User: The target is a DUF2795 domain-containing protein from Actinomycetota.

Target sequence: MAMTYNLDNVIDGLSYPASGNDIIKALEDRNFPEDFMNEFKPMIKEKNFNSADDLHGWLSDNLTTHMAGLLGGATVHDLITRAKKTA

Starting binder sequence: SPKLEKKLREIILSVDKLIEIIGSNDLEVLKEIKKIAHILEVLLNNVVQNFAKEEGLDSADEVFKKHPEIKKANKNIKKLIKIAEKRLKELKNQ

Backbone model:
């Protein structure tokens, strides 16, 4: 089964050096979810990557930790609190 | 790897907590569930790819067979999105 959002194919298909804007456009061209893109764009906008390995490393260190840890953890807690108050 | 497994556990925990509140009638809660679920979908896709690389697996299906908890998380994320979309449409049409 193919994954809906194949980040590796986007990364490996870019011409390097690649800017944050190059990466953003490539993801948008592949219809990555707008909700994800709104969080991703500020993280990568000013970055530049010399190789696919550089980008893979940055994503491994930053994407899942930052987005899941900051948005998932803190945001989910606030959401549960709100849902309980309106139940 | 321990780092990858920690990321997976954090995703699973977030998914499970969102499922607990998917029954809310609060439009803002449902909008945020949909938003977070779309983010978690991309994150889990990346985690699956990294598990495949670390373990020498050729596909997401092989990752799902070896790690049923990842398969379950993937199914639950898609369920969250579908339920939230349906309920938002129902509430907005009232």
């Amino acid at each position: 089964m193919a994954m809906t959002y194949n980040l590796d194919n986007v990364i490996d298909g870019l011409s390097y050096p690649a800017s944050g804007n190059d990466i953003i456009k490539a993801l948008e061209d592949r219809n990555f979810p707008e909700d994800f893109m709104n969080e991703f764009k500020p993280m990568i906008k000013e970055k530049n990557f010399n190789s696919a390995d550089d980008l893979h490393g940055w994503l491994s260190d930053n994407l899942t930790t930052h987005m899941a840890g900051l948005l998932g953890g803190a945001t989910v807690h606030d959401l549960i609190t709100r849902a309980k108050k309106t139940a | 790897s321990p780092k990858l497994e920690k990321k997976l556990r954090e995703i699973i925990l977030s998914v499970d907590k969102l499922i607990e509140i998917i029954g809310s009638n609060d439009l803002e809660v449902l909008k945020e569930i949909k938003k977070i679920a779309h983010i978690l979908e991309v994150l889990l896709n990346n985690v699956v790819q990294n598990f495949a690389k670390e373990e020498g697996l050729d596909s997401a299906d092989e990752v799902f067979k070896k790690h049923p908890e990842i398969k379950k998380a993937n199914k639950n994320i898609k369920k969250l999105i579908k339920i939230a979309e349906k309920r938002l449409k129902e509430l907005k049409n009232q």

Model: However plausible they look, all the structures and binding effects here are computed rather than measured.

User: If we introduce N46F in the binder's second helix, should we expect an improvement?

Model: Yes, an improvement is expected. N46 only grazes target L7, whereas the phenylalanine settles against target L7, H56, L59, S60 and L63. Binder N50 also gains a hydrogen bond to target H56. A large nonpolar ring probably fills this leucine-rich patch better than a small amide can. N46F is carried forward.

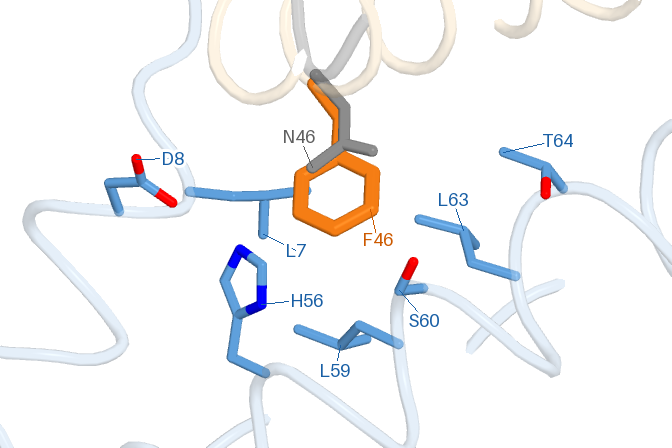
N46F beside target L7, H56, L59, S60 and L63, with the old side chain gray, the new one orange and target residues blue. Each close-up shows one of several predicted models, with close polar atoms joined by dashes; the text counts only contacts that most of the models share.

User: Is the binder predicted to be worse than the incumbent after K35R, also in helix 2?

Model: No, it is predicted to bind better. Both side chains lie against target D35, but arginine adds a salt bridge to target E39. Its longer reach and broad charged tip plausibly suit this acidic stretch. Although binder D26 loses some packing with target R82, K35R joins the incumbent.

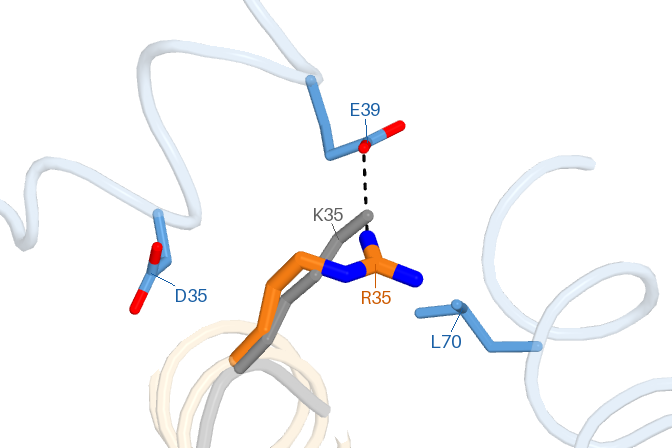
K35R with target D35, E39 and L70.

User: Up, down or flat: how does the variant with K7D, H38N, I39Y and E41L affect predicted binding?

Model: Up. In helix 2, Y39 keeps isoleucine's contacts with target F36, E39 and L70 and gives up D35. It also reaches target L63, H66 and M67, and hydrogen-bonds to the L63 backbone. N38 stays against target P33 and D35 and adds a hydrogen bond to D35. L41 still touches target Y5 but loses glutamate's hydrogen bond to target T4.

In helix 1, D7 stays beside target T64 without lysine's hydrogen bond or its contact with target M67, while binder K3 picks up hydrogen bonds to target T64 and the S60 backbone. The tyrosine's broad fit is a tempting explanation, but no mutation is isolated. All four are kept.

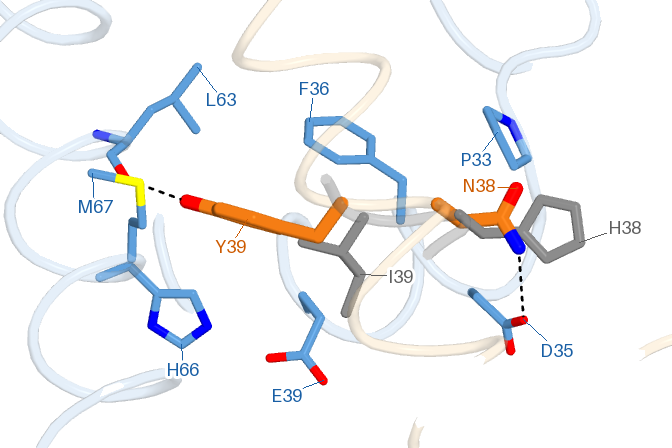
I39Y and H38N among target P33, D35, F36, E39, L63, H66 and M67.

User: Should V42P and Q49E, both in helix 2, go into the affinity-maturation round?

Model: They are optional, since predicted binding seems unaffected. Proline keeps valine's contacts with target Y5, F32 and F36 but loses L7 and P33. Q49 rests against target M3 and D8, which E49 only brushes, perhaps because glutamate and aspartate repel. New contacts elsewhere, including binder E10 and L40 with target L71, may compensate. The incumbent stays.

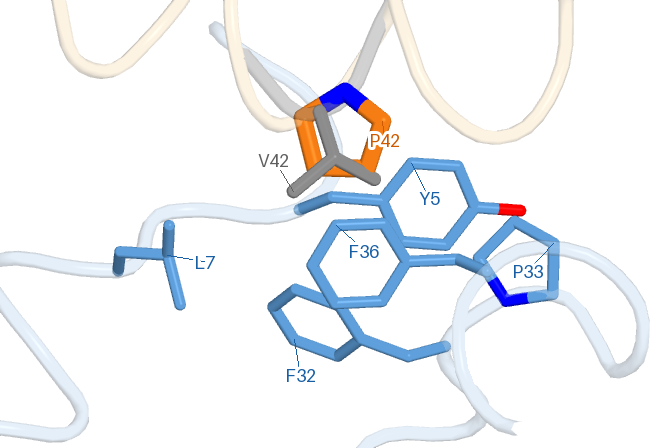
V42P with target Y5, L7, F32, P33 and F36.

User: If we introduce V42P alone, should we expect the binder to improve?

Model: No, expect no meaningful change. Proline again gives up target L7 and P33 while holding Y5, F32 and F36. It often strains a helix, yet here its compact nonpolar ring seems an adequate substitute for valine against these aromatics. The incumbent keeps V42.

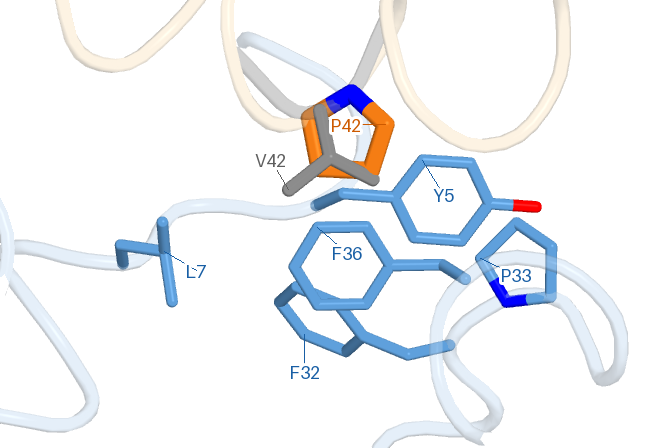
V42P on its own, beside target Y5, L7, F32, P33 and F36.

User: Does E28Y, early in helix 2, leave the binder worse than the incumbent in the predictions?

Model: No, it is predicted to bind about the same. Glutamate leans on target R82, and tyrosine touches both R82 and L79. The added nonpolar contact may simply offset the loss of a negative charge near arginine. E28 stays.

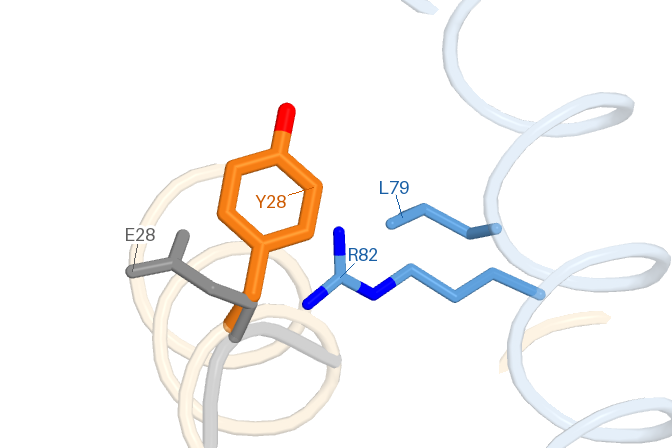
E28Y next to target L79 and R82.

User: Up, down or flat for predicted binding with E10M and K53H?

Model: Flat. In helix 1, methionine extends glutamate's contact with target M67 to A68 and L71. In helix 2, histidine loses lysine's salt bridge to target D8 and makes no lasting contact. A gain and a loss could be cancelling, though the pair cannot show that. Neither is kept.

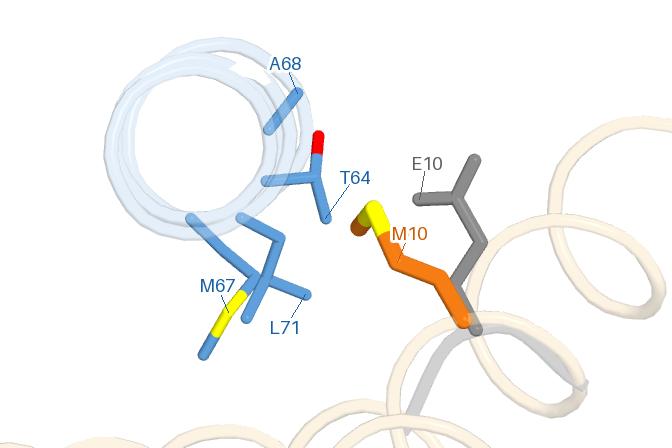
E10M near target T64, M67, A68 and L71.

User: Do D7F, K34R, A60D and D61Y belong in the affinity-maturation round?

Model: They are optional, as modelled binding hardly moves. F7 adds target M67 to aspartate's contact with T64, but binder K3 loses its hydrogen bonds to target S60 and T64. R34 preserves lysine's salt bridge to target D35, with less packing. In helix 3, D60 touches target M3 as alanine does, and Y61 meets target M1, which aspartate only skims. These exchanges bring no net benefit, so the incumbent stands.

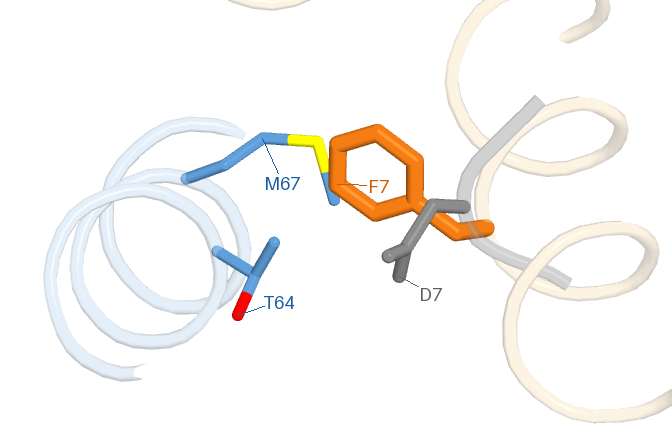
D7F against target T64 and M67.

User: Would you expect I36L, in helix 2, to improve the binder?

Model: No, expect no meaningful change. Isoleucine contacts target L70, and leucine reaches both L70 and L71. Binder L40 also comes against target L71. The two isomers seem to suit this greasy surface equally well, and I36 remains.

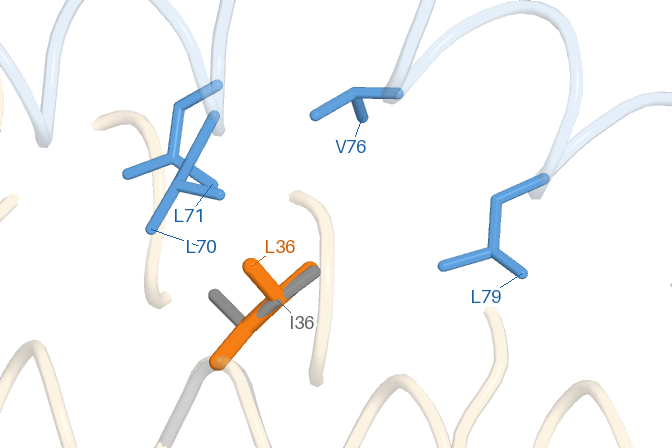
I36L with target L70, L71, V76 and L79.

User: Is a variant carrying K3Y, V29W, N45L and K78F predicted to be worse than the incumbent?

Model: Yes, it is predicted to bind far worse. The binder shifts on the target, and none of the new side chains finds a stable contact. In helix 1, K3's hydrogen bonds to target T64 and the S60 backbone disappear. In helix 2, V29's packing with target R82 and A83 is lost, as are N45's contact with target M3 and its hydrogen bonds to the T4 and Y5 backbone. In helix 4, K78's bond to the target A2 backbone goes too.

Binder K17 and I21 also lose contacts with target V76, L79 and A83. Removing polar anchors or crowding valine's place with tryptophan could each dislodge the binder, but the blame cannot be divided. All four are dropped.

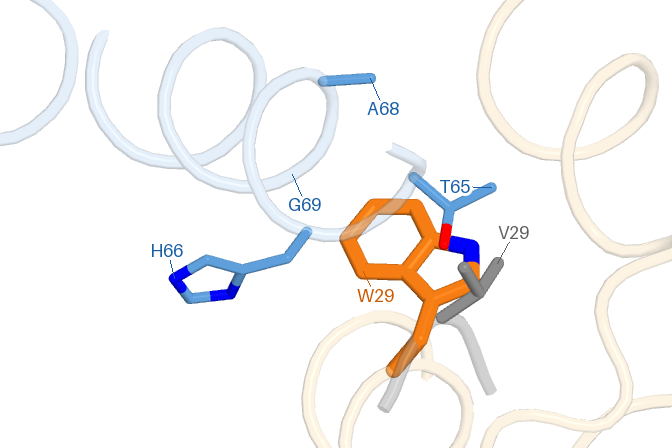
V29W near target T65, H66, A68 and G69, with the old binder laid onto the new pose.

User: Up, down or flat: what is the prediction for L40M, in helix 2?

Model: Flat. Methionine lies against target M67 just as leucine does, while binder I11 loses its contact with that residue. Either nonpolar side chain appears to serve, so L40 stays.

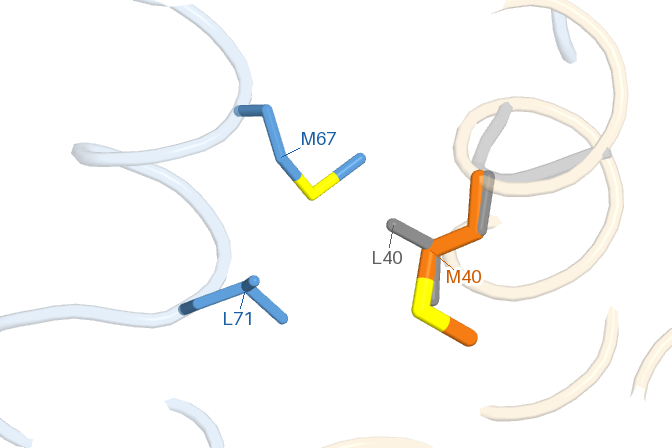
L40M beside target M67 and L71.

User: Should Y39T and F46D go forward for affinity maturation?

Model: No, together they are predicted to undermine binding severely. Threonine retains only target M67 and L70, giving up tyrosine's contacts with F36, E39, L63 and H66 and its backbone hydrogen bond. Aspartate loses phenylalanine's contacts with target L7, H56, L59 and S60, and brings a negative charge close to target D8. Stripping both aromatic sites and adding repulsion probably explains the drop, though each mutation's share is unknown. The incumbent keeps both rings.

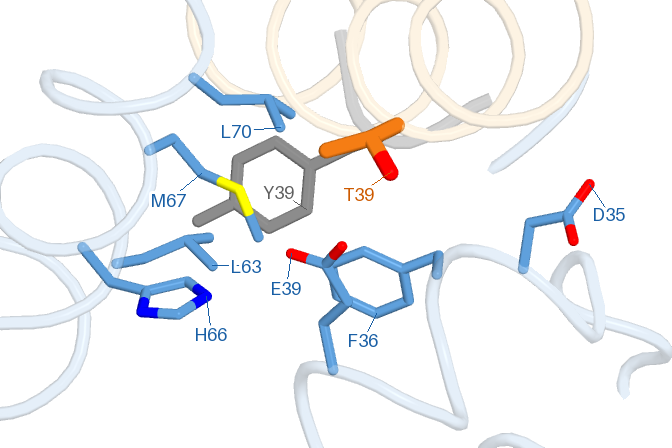
Y39T among target F36, E39, L63, H66, M67 and L70.

User: If we introduce Y39H instead, should we expect an improvement?

Model: No, expect about the same binding. Histidine still touches target F36, E39, M67 and L70. It loses tyrosine's packing and hydrogen bond with target L63 but forms a hydrogen bond to target H66. This suggests that a smaller polar ring can serve and that the bond to L63 is replaceable. Y39 is retained.

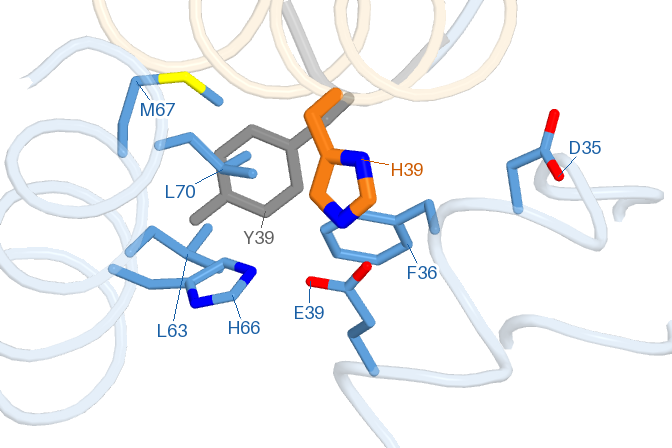
Y39H among target F36, E39, L63, H66, M67 and L70.

User: Do S24W and F46L make the binder worse than the incumbent in the predictions?

Model: Yes, far worse binding is predicted. In the loop after helix 1, serine only grazes target A83 and T86, while tryptophan contacts A83, K84 and A87. Nearby, binder I21 loses target A83 and binder D26 loses packing with target R82. L46 keeps target L7 and L59 but misses H56 and S60. Leucine may underfill the ring's site, or tryptophan may disturb its neighbours, and this variant cannot separate the two. Neither is kept.

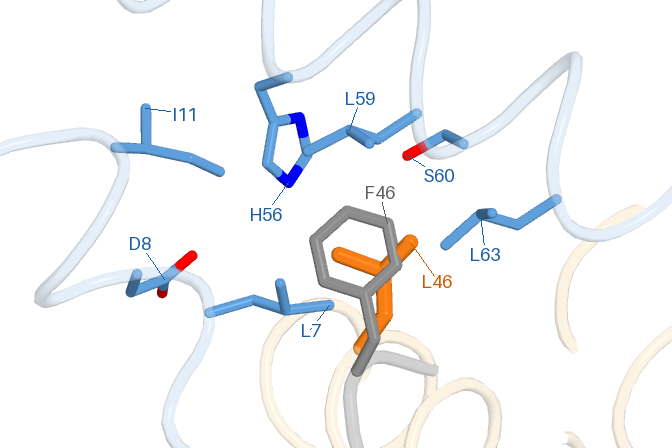
F46L with target L7, I11, H56, L59, S60 and L63.

User: Up, down or flat for predicted binding with L18F and L43V?

Model: Up. In helix 1, L18 has no consistent contact, whereas F18 reaches target L71 and V76. In helix 2, L43 sits against target L63 and M67, which valine only brushes. Binder D7 gains target M67, binder E10 gains target L71, and binder S24 hydrogen-bonds to target T86, although binder K3 loses its bond to the target S60 backbone. The ring may cover more nonpolar surface while valine lets the helices settle, but neither is tested alone. Both enter the incumbent.

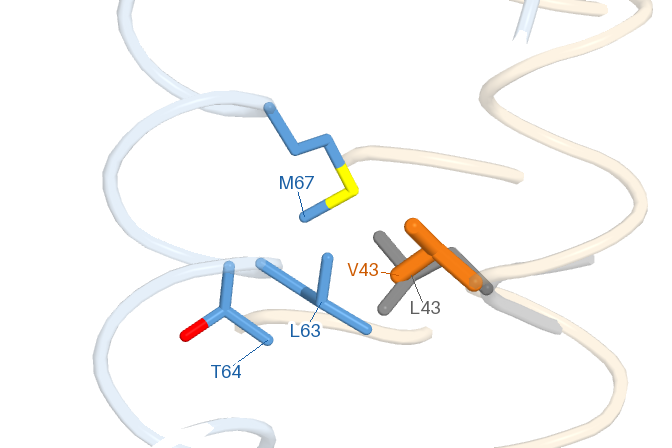
L43V near target L63, T64 and M67.

User: Should F18R, R35F, I36P and Y39F go into the affinity-maturation round?

Model: No, they are predicted to weaken binding greatly. R18 brings a charge to the nonpolar patch around target L71 and V76 and scarcely touches what phenylalanine covers. F35 contacts target D35, E39 and L70 but cannot form arginine's salt bridge to E39. P36 loses isoleucine's faint contacts with target L70, L71 and L79 and may distort helix 2. F39 keeps most of tyrosine's contacts but loses target L63, including the hydrogen bond. Any of these could contribute, and none is carried forward.

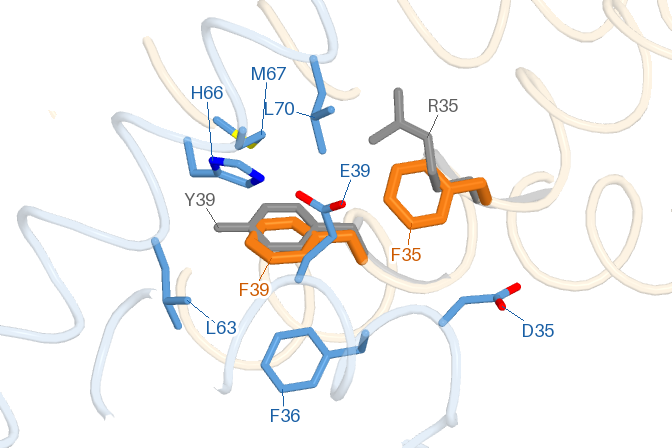
Y39F and R35F with target D35, F36, E39, L63, H66, M67 and L70.

User: Which design comes out best overall?

Model: The incumbent with K7D, L18F, K35R, H38N, I39Y, E41L, L43V and N46F, which is predicted to bind far better than the start, with a confidently modelled interface.

Final sequence: SPKLEKDLREIILSVDKFIEIIGSNDLEVLKEIKRIANYLLVVLNFVVQNFAKEEGLDSADEVFKKHPEIKKANKNIKKLIKIAEKRLKELKNQ

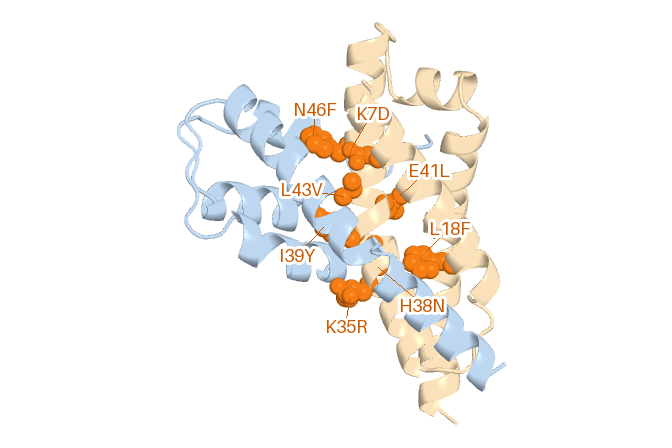
The whole final complex, with the target pale blue, the binder pale orange and the side chains that differ from the start as orange spheres.

User: What does this target want from a binder?

Model: The predictions favor a nonpolar core along helix 2, flanked by polar partners. The clearest preferences, each shown by a lone mutation, are phenylalanine at binder position 46, against target L7, H56, L59 and S60, and arginine at 35, paired with target E39. Position 39 suits a polar ring, tyrosine or histidine, between target F36, H66, M67 and L70. Phenylalanine at 18, covering target L71 and V76, is favored in combination with valine at 43.

Binder positions 36, 40 and 42 accept the similarly sized nonpolar replacements tried, and extra contact at 28 brings no predicted gain. The best model also keeps binder N45 and K78 bonded to the target's N-terminal backbone, binder K3 bonded to target T64, and binder D26, I21 and V29 around target R82 and A83.

The predictions argue against combinations that shrink the rings at binder positions 39 and 46, put charge at 18 or 46, remove the polar anchors, insert proline at 36, or place tryptophan at 24 or 29. These warnings all come from variants with several mutations, so each one is uncertain individually.